Minibinder designs against the ribonuclease VapC

The starting design was a 68-residue minibinder that laid two helices against the ribonuclease VapC from Planctomycetota.

Target sequence: MMYLLDTNVCIRFLQGRSVSLLRRLESVADSDKCLCSVVAAELLYGAAKSQRKKETLERLERLNQFIGCFRMFDFDIAAARHFGEIRAELHQRGLPIGPYDLQIAAIARANQLILVTNNTSEFSRVPHLTCEDWETP

Starting binder sequence: DEEDEDEDSEEDKEKRIKELQEILRSLMKRMEKFMKKGGDDEETEKVYKFLKFMIPLIKELIEEALKQ

The predicted pose of the binder on its target:
Amino acid sequence: MMYLLDTNVCIRFLQGRSVSLLRRLESVADSDKCLCSVVAAELLYGAAKSQRKKETLERLERLNQFIGCFRMFDFDIAAARHFGEIRAELHQRGLPIGPYDLQIAAIARANQLILVTNNTSEFSRVPHLTCEDWETP
Amino acid sequence: DEEDEDEDSEEDKEKRIKELQEILRSLMKRMEKFMKKGGDDEETEKVYKFLKFMIPLIKELIEEALKQ
């Protein structure tokens, strides 16, 4: 089983506010954890937009080290096919999700990854996507 | 009551520090075992990168918690 971490989970891990998240990430085998390029992009934007320049450089360095720890999945043509299917179904059902979250879900589904997220209510709308919240019992 | 909040906050702080110390001890133990085995394949390098990232992060979180 391989776990894809969503953007908010990464942020919460790096802030260290949730010991349960820190403990779970430490305990899961390193080969079983991954990121995707969409998550990396959101994290890097968050750090780059900071108005405090010294903190921006330190955050970018830390983020690059963090990103380097993980296998990276890209939004490729296989993910794009899943994206189209998911978007069409959710629009037909009147249950749209944000475009970045949709891309993350598409990558996870295309690669048979378990999505780790705190927003299981939104991602549970996606057919055939397994989600876990590592901050709930 | 602010006194009740301060006591809960202090107890939460002590619990957080203890839990972070347990995580750090586990990470340090894993790093020690990793250094004894040695290896240069890609999986071994990922384990090293993760431990090298996590140990300073947890140390920093402990230091921050002690300042509060």
């Amino acid at each position: 089983m391989m776990y894809l971490l969503d953007t908010n989970v990464c942020i919460r891990f790096l802030q260290g506010r949730s010991v349960s998240l820190l403990r779970r990430l430490e305990s899961v085998a390193d080969s079983d954890k991954c990121l995707c390029s969409v998550v990396a992009a959101e994290l890097l934007y968050g750090a780059a937009k900071s108005q405090r320049k010294k903190e921006t450089l330190e955050r970018l360095e830390r983020l690059n080290q963090f990103i380097g720890c993980f296998r990276m999945f890209d939004f490729d043509i296989a993910a794009a096919r899943h994206f189209g299917e998911i978007r069409a179904e959710l629009h037909q059902r009147g249950l749209p999700i944000g475009p970045y979250d949709l891309q993350i879900a598409a990558i996870a589904r295309a690669n048979q990854l378990i999505l780790v997220t705190n927003n299981t209510s939104e991602f549970s709308r996606v057919p055939h996507l397994t989600c876990e919240d590592w901050e709930t019992p | 009551d602010e006194e009740d909040e301060d006591e809960d906050s202090e107890e939460d702080k002590e619990k957080r520090i203890k839990e972070l110390q347990e995580i750090l001890r586990s990470l340090m133990k894993r790093m020690e075992k990793f250094m004894k085995k040695g290896g240069d394949d890609e999986e071994t390098e990922k384990v090293y990168k993760f431990l090298k990232f996590m140990i300073p992060l947890i140390k920093e979180l402990i230091e921050e918690a002690l300042k509060q």

The binder's first helix ran along target residues G16 to D30, with salt bridges from binder E19 and E22 to target R23, and from binder R30 to target E26 and D30. Its second helix was more hydrophobic, with F53, M54 and L57 gathered around target F13.

All structures and binding effects here were computed rather than measured, and may be mistaken. Each candidate was built from and compared with the reference, the best design up to that point. Residues belong to the binder unless marked as the target's.

E19P/E22R was a far poorer predicted binder. Both first-helix positions lost their salt bridges to target R23, and R22 put a positive charge beside that arginine. Proline may also have distorted the helix, since R16 lost its hydrogen bond to the target G16 backbone.

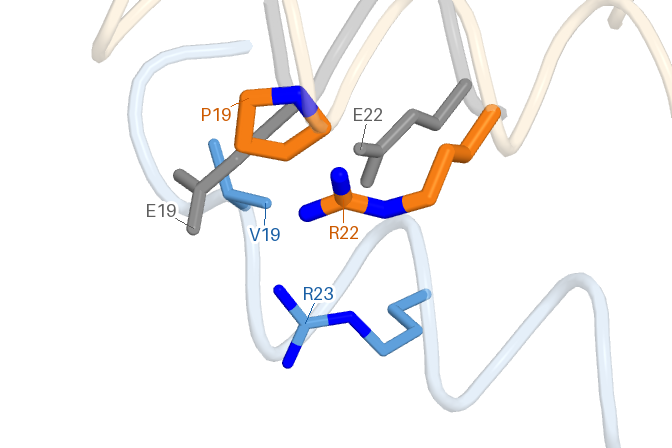
E19P/E22R beside target V19 and R23, with old side chains gray, new ones orange and target residues blue. Only one of the repeated predictions is pictured each time, with dashes for its possible hydrogen bonds; only those that persist from model to model count as bonds in the text.

E22A/M54L ranked far lower. A22 could not pair with target R23, while L54 touched target F13 just as methionine had. Nearby, F50 traded target E26 for C69. Either the missing charge or a poorer fit of branched leucine could have been responsible.

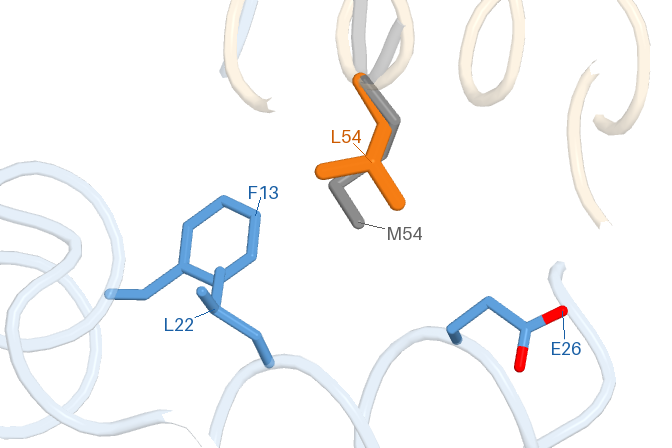
M54L with target F13, L22 and E26.

R16I/R30M scored far below the reference. The arginines had hydrogen-bonded to the target backbone at G16 and E26, and R30 had also paired with target acids. Nonpolar side chains cannot do either, a plausible cause, though the model gave no reliable placement to inspect.

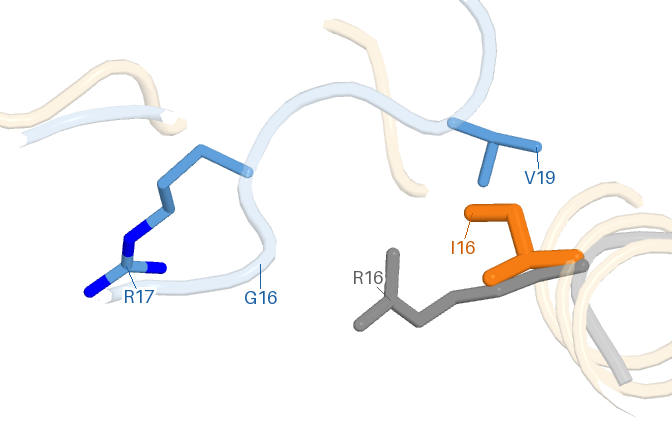
R16I with target G16, R17 and V19.

L20V/K49Y was expected to hurt binding badly. L20 had only grazed target L22, and K49 had rested on target C69. The variant could not be placed with confidence, and these modest contacts do not explain so large a drop.

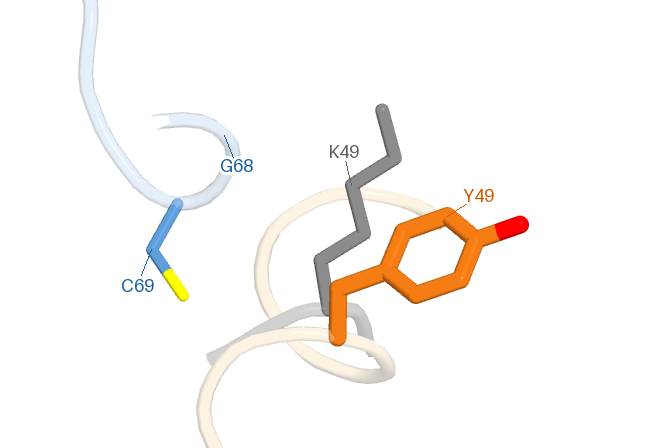
K49Y with target G68 and C69.

K46R/M54F ranked higher and became the reference. In the second helix, K46 had hardly reached the target, whereas R46 lay against target F70 and R71. F54 kept methionine's contact with target F13 and added L22, L25 and E26, suggesting that the ring filled a largely hydrophobic patch more fully. E43 also gained a hydrogen bond to target S31. Neither change was tested alone.

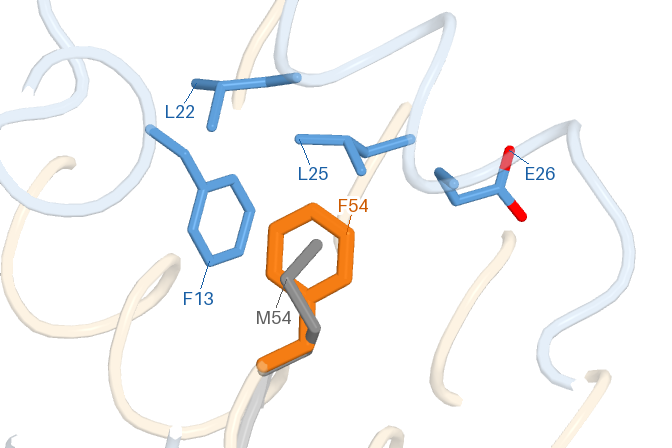
M54F with target F13, L22, L25 and E26.

R16Y/E19A/K49A ranked level with the reference and was not kept. Y16 preserved the hydrogen bond to target G16 and added packing on target V19. A19 gave up target R23 but still touched target V19, and A49 still met target C69. Long charged side chains seemed dispensable at these sites.

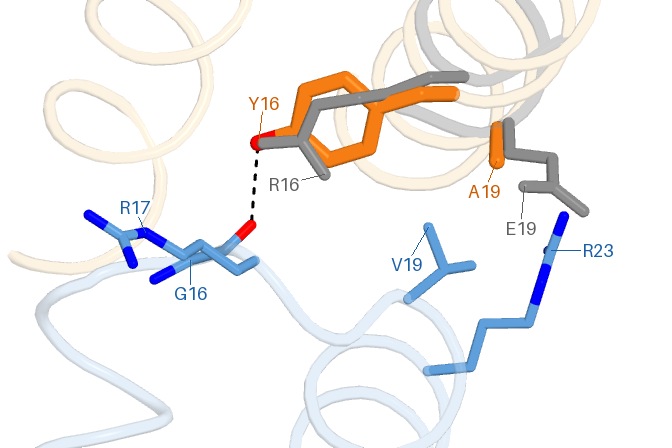
R16Y/E19A with target G16, R17, V19 and R23.

With R30K/F50H, predicted binding was much poorer. K30 retained the bonds to target E26 but lost the salt bridge to target D30. F50 had rested on target D30, K33, C69 and F70, and the smaller, more polar histidine kept only D30. Neighboring E43 and R46 lost contacts too, as though this end of the interface had loosened.

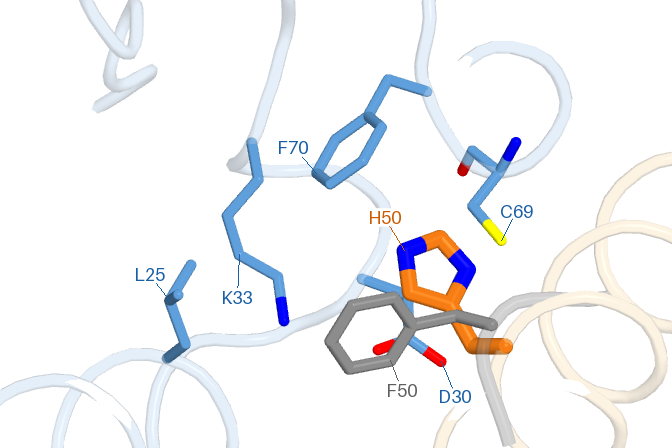
F50H with target L25, D30, K33, C69 and F70.

E19A/S26K/R30K was a better predicted binder and was carried forward. K26 replaced serine's hydrogen bond to target E26 with packing, bringing a positive charge to an acidic stretch. K30 this time paired with both target E26 and D30, which points to F50H as the likelier problem in the previous candidate. A19 kept target V19, and F50 reached target F13. The salt bridge from E22 to target R23 disappeared, so it was evidently not essential.

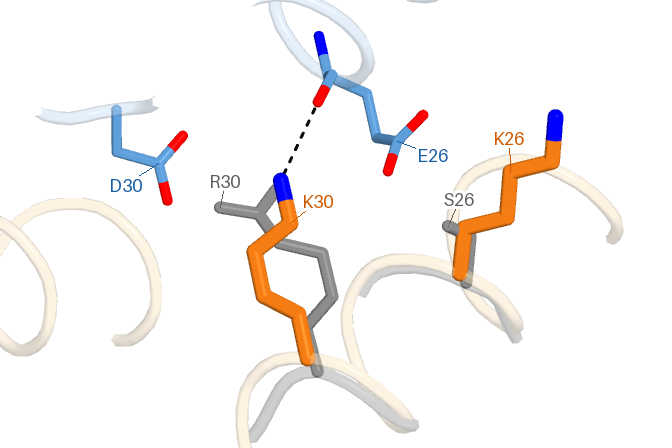
R30K and S26K with target E26 and D30.

L20M/K49D/F50L fell far below the new reference. Leucine at 50 lost the ring's contacts with target F13 and K33, D49 drew back from target C69, and M20 found no stable partner. R16's backbone hydrogen bonds and K30's bridge to target D30 also went. Position 50 again appeared to need phenylalanine's broad face, though the other changes may have contributed.

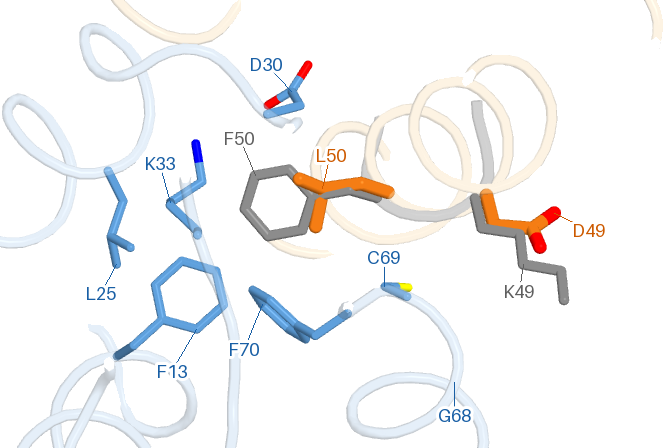
F50L and K49D with target F13, L25, D30, K33, G68, C69 and F70.

K26A/F53R/F54L ranked much lower, with no dependable bound arrangement. K26 had lain on target E26, F54 had covered the patch around target L22, and F53 had nestled among target F13, L14, R62, Q65, F66 and C69. Removing both rings and putting a charge into that mostly nonpolar site near target R62 probably undermined the core.

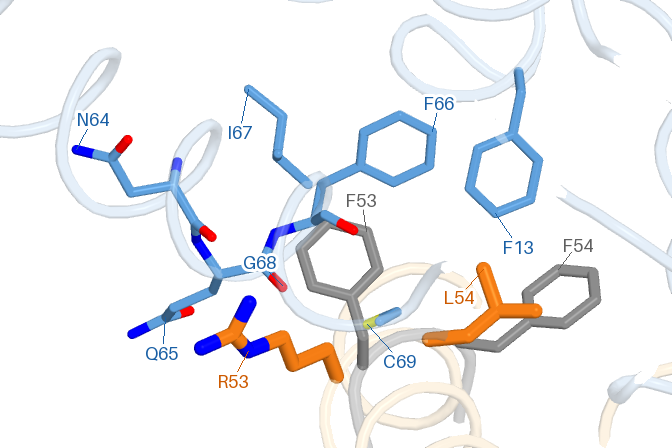
F53R/F54L laid onto the earlier design's pose, with target F13, N64, Q65, F66, I67, G68 and C69.

D1S/E5A made no appreciable difference to the ranking and was dropped. It removed acidic side chains at the binder's N-terminus, where neither old nor new residues held on to the target.

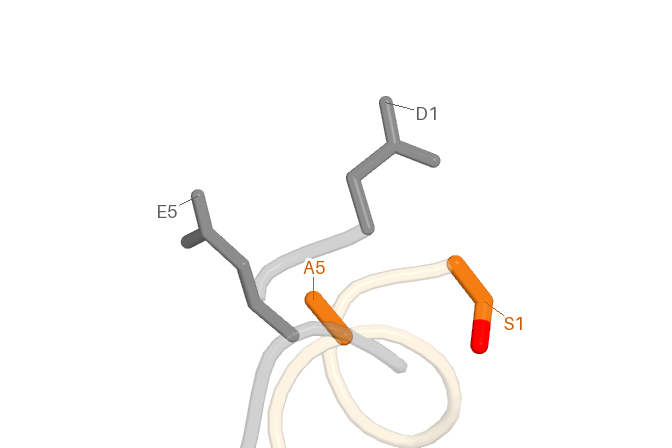
D1S/E5A with the old binder laid onto the new pose and no target residue close enough to draw.

K49I/F53Q/E60Q was a much poorer predicted binder. Q53 hydrogen-bonded through the backbone with target Q65 but abandoned target F13, L14, R62 and F66. I49 left target C69, and Q60 reduced a salt bridge with target R62 to a hydrogen bond. The polar contacts apparently could not make up for the lost aromatic packing.

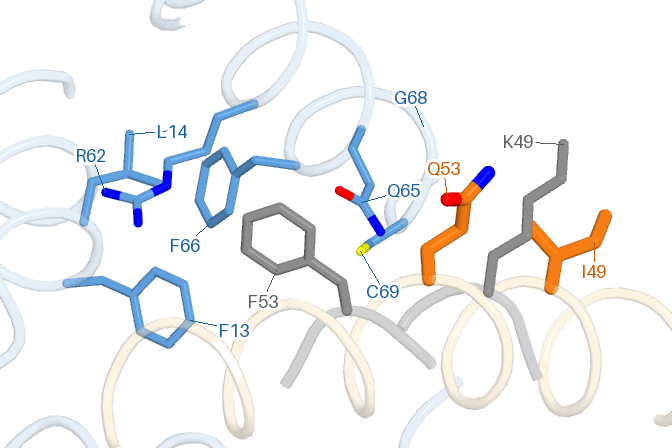
F53Q and K49I with target F13, L14, R62, Q65, F66, G68 and C69.

E32R/P56K scored above the reference and replaced it. Neither position contacted the target consistently, before or after, so the benefit was presumably indirect. Removing proline may have regularized the second helix near F53 and F54, and the added positive charge may have suited the acidic binder. K30 gained a hydrogen bond to the target S27 backbone, while E43 left target S31 and approached the like-charged target D32.

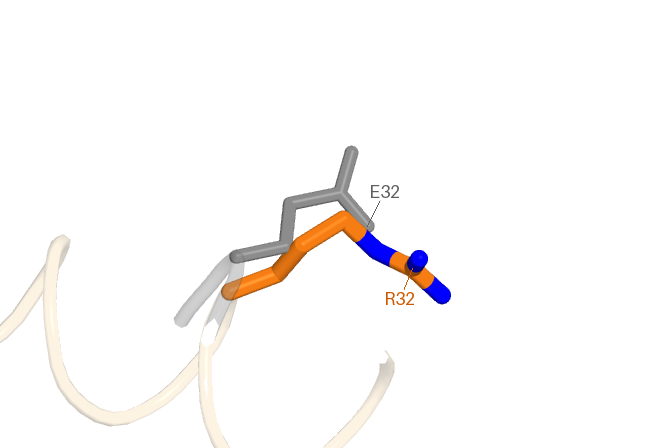
E32R, with no target residue close enough to draw.

D1S/E3N left the ranking essentially unchanged and was not retained. These N-terminal positions stayed clear of the target whether acidic or neutral.

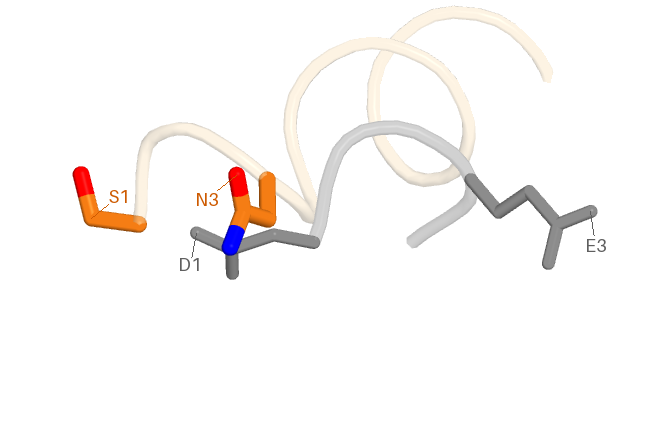
D1S/E3N with the old binder laid onto the new pose and no target residue within drawing range.

E3N/E5A/R16Y scored about even with the reference, which stayed in place. N3 and A5 had no target partners. Tyrosine again took over arginine's hydrogen bond to target G16 and leaned on target V19, with no evident net gain.

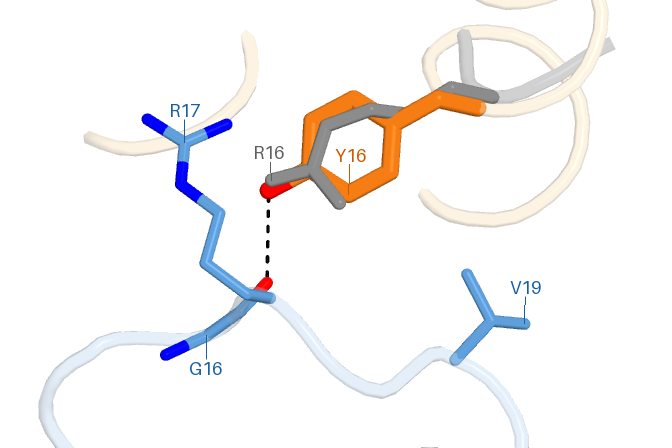
R16Y with target G16, R17 and V19.

E3N/K15R was expected neither to help nor to hurt, and was set aside. Arginine preserved the charge at first-helix position 15, and neither site engaged the target in either form.

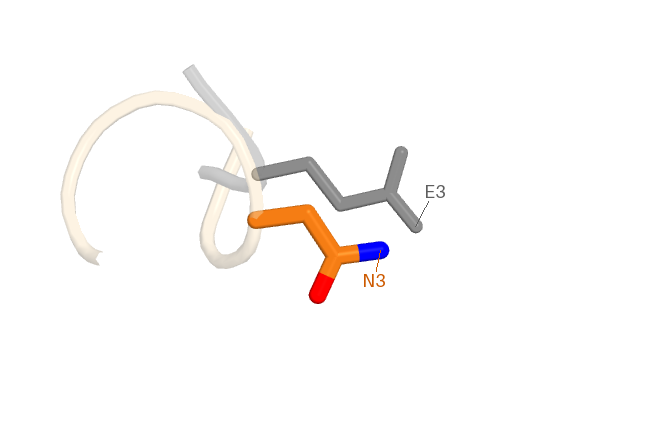
E3N, with no target residue near enough to show.

L20A/K26D/F54Y ranked lower. Y54 kept phenylalanine's packing and added a hydrogen bond to the target L22 backbone. D26 gained a salt bridge to target R23 but set a negative charge against target E26, where lysine had lain. A20 lost leucine's faint touch on target L22, and R16 lost its bond to target G16. Charge repulsion or the cost of burying a hydroxyl may have outweighed the new bonds.

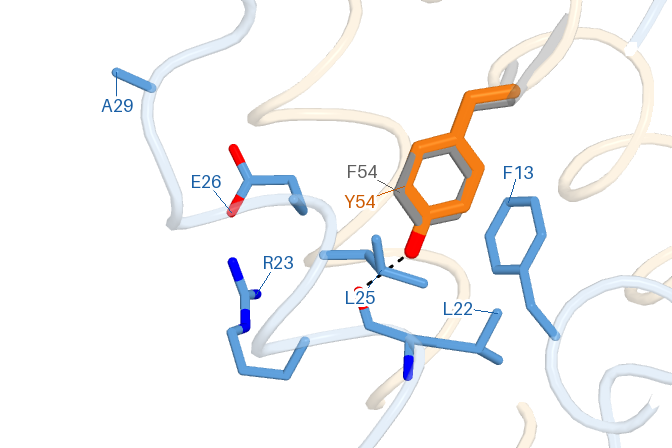
F54Y with target F13, L22, R23, L25, E26 and A29.

For D1S/E3N/K13R, predicted binding was about the same, and the reference stood. Like the terminal positions, first-helix position 13 made no lasting target contact before or after.

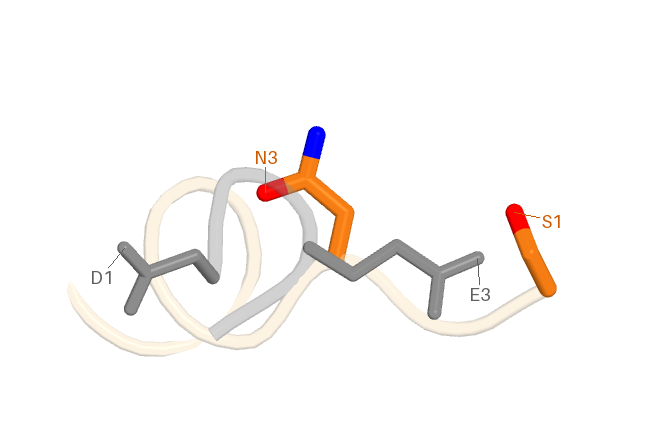
D1S and E3N with the old binder laid onto the new pose and no target residue close enough to draw.

E3N/E7L also ranked alongside the reference and was not adopted. Neither site bound the target in the model. The distant salt bridge from E60 to target R62 vanished, suggesting that it mattered little.

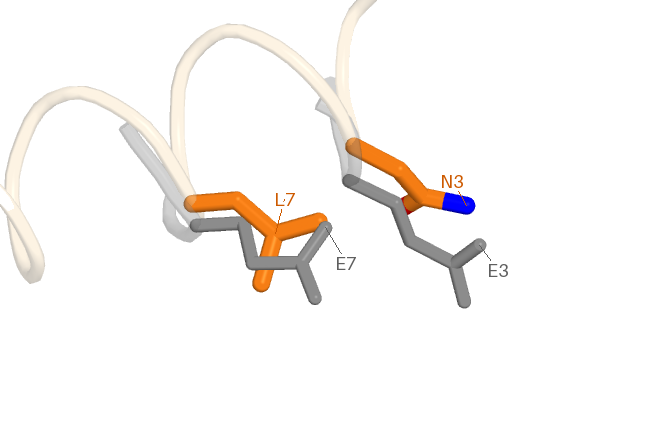
E3N/E7L, with no target residue near enough to show.

The best design combined K46R/M54F, E19A/S26K/R30K and E32R/P56K. It was a far better predicted binder than the start, with a confidently modelled interface.

Final binder sequence: DEEDEDEDSEEDKEKRIKALQEILRKLMKKMRKFMKKGGDDEETERVYKFLKFFIKLIKELIEEALKQ

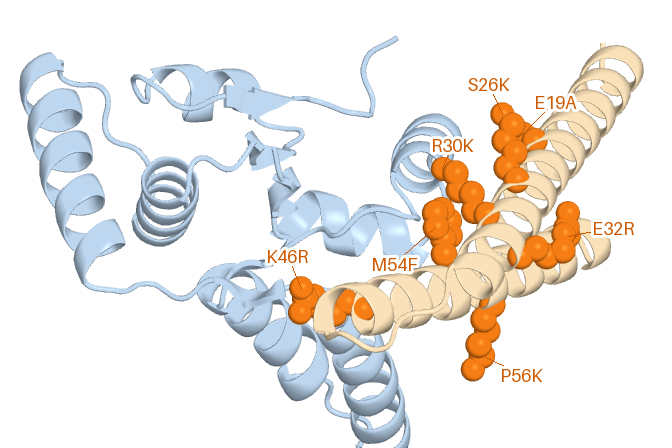
The final complex, with the target pale blue, the binder pale orange and side chains that differ from the start as orange spheres.

Against this target, the predictions favor an aromatic core on the second helix: F50 by target C69 and F70, F53 by target L14 and F66, and F54 by target L22 and L25, all meeting target F13. L57, I58 and L61 extend that nonpolar face. Around it, they favor positive side chains facing target acids, with K26 on target E26, K30 bridging target E26 and D30, and R46 bridging target D32. Position 16 suits a side chain able to hydrogen-bond to the target G16 backbone, either arginine or tyrosine. Alanine suffices at 19, and the N-terminal positions tested offer little.

The predictions disfavor aliphatic or polar replacements for the phenylalanines, nonpolar residues at 16 and 30, proline within the helices, and like charges facing target R23 or E26. Because every candidate combined changes, these preferences for individual positions remain inferences.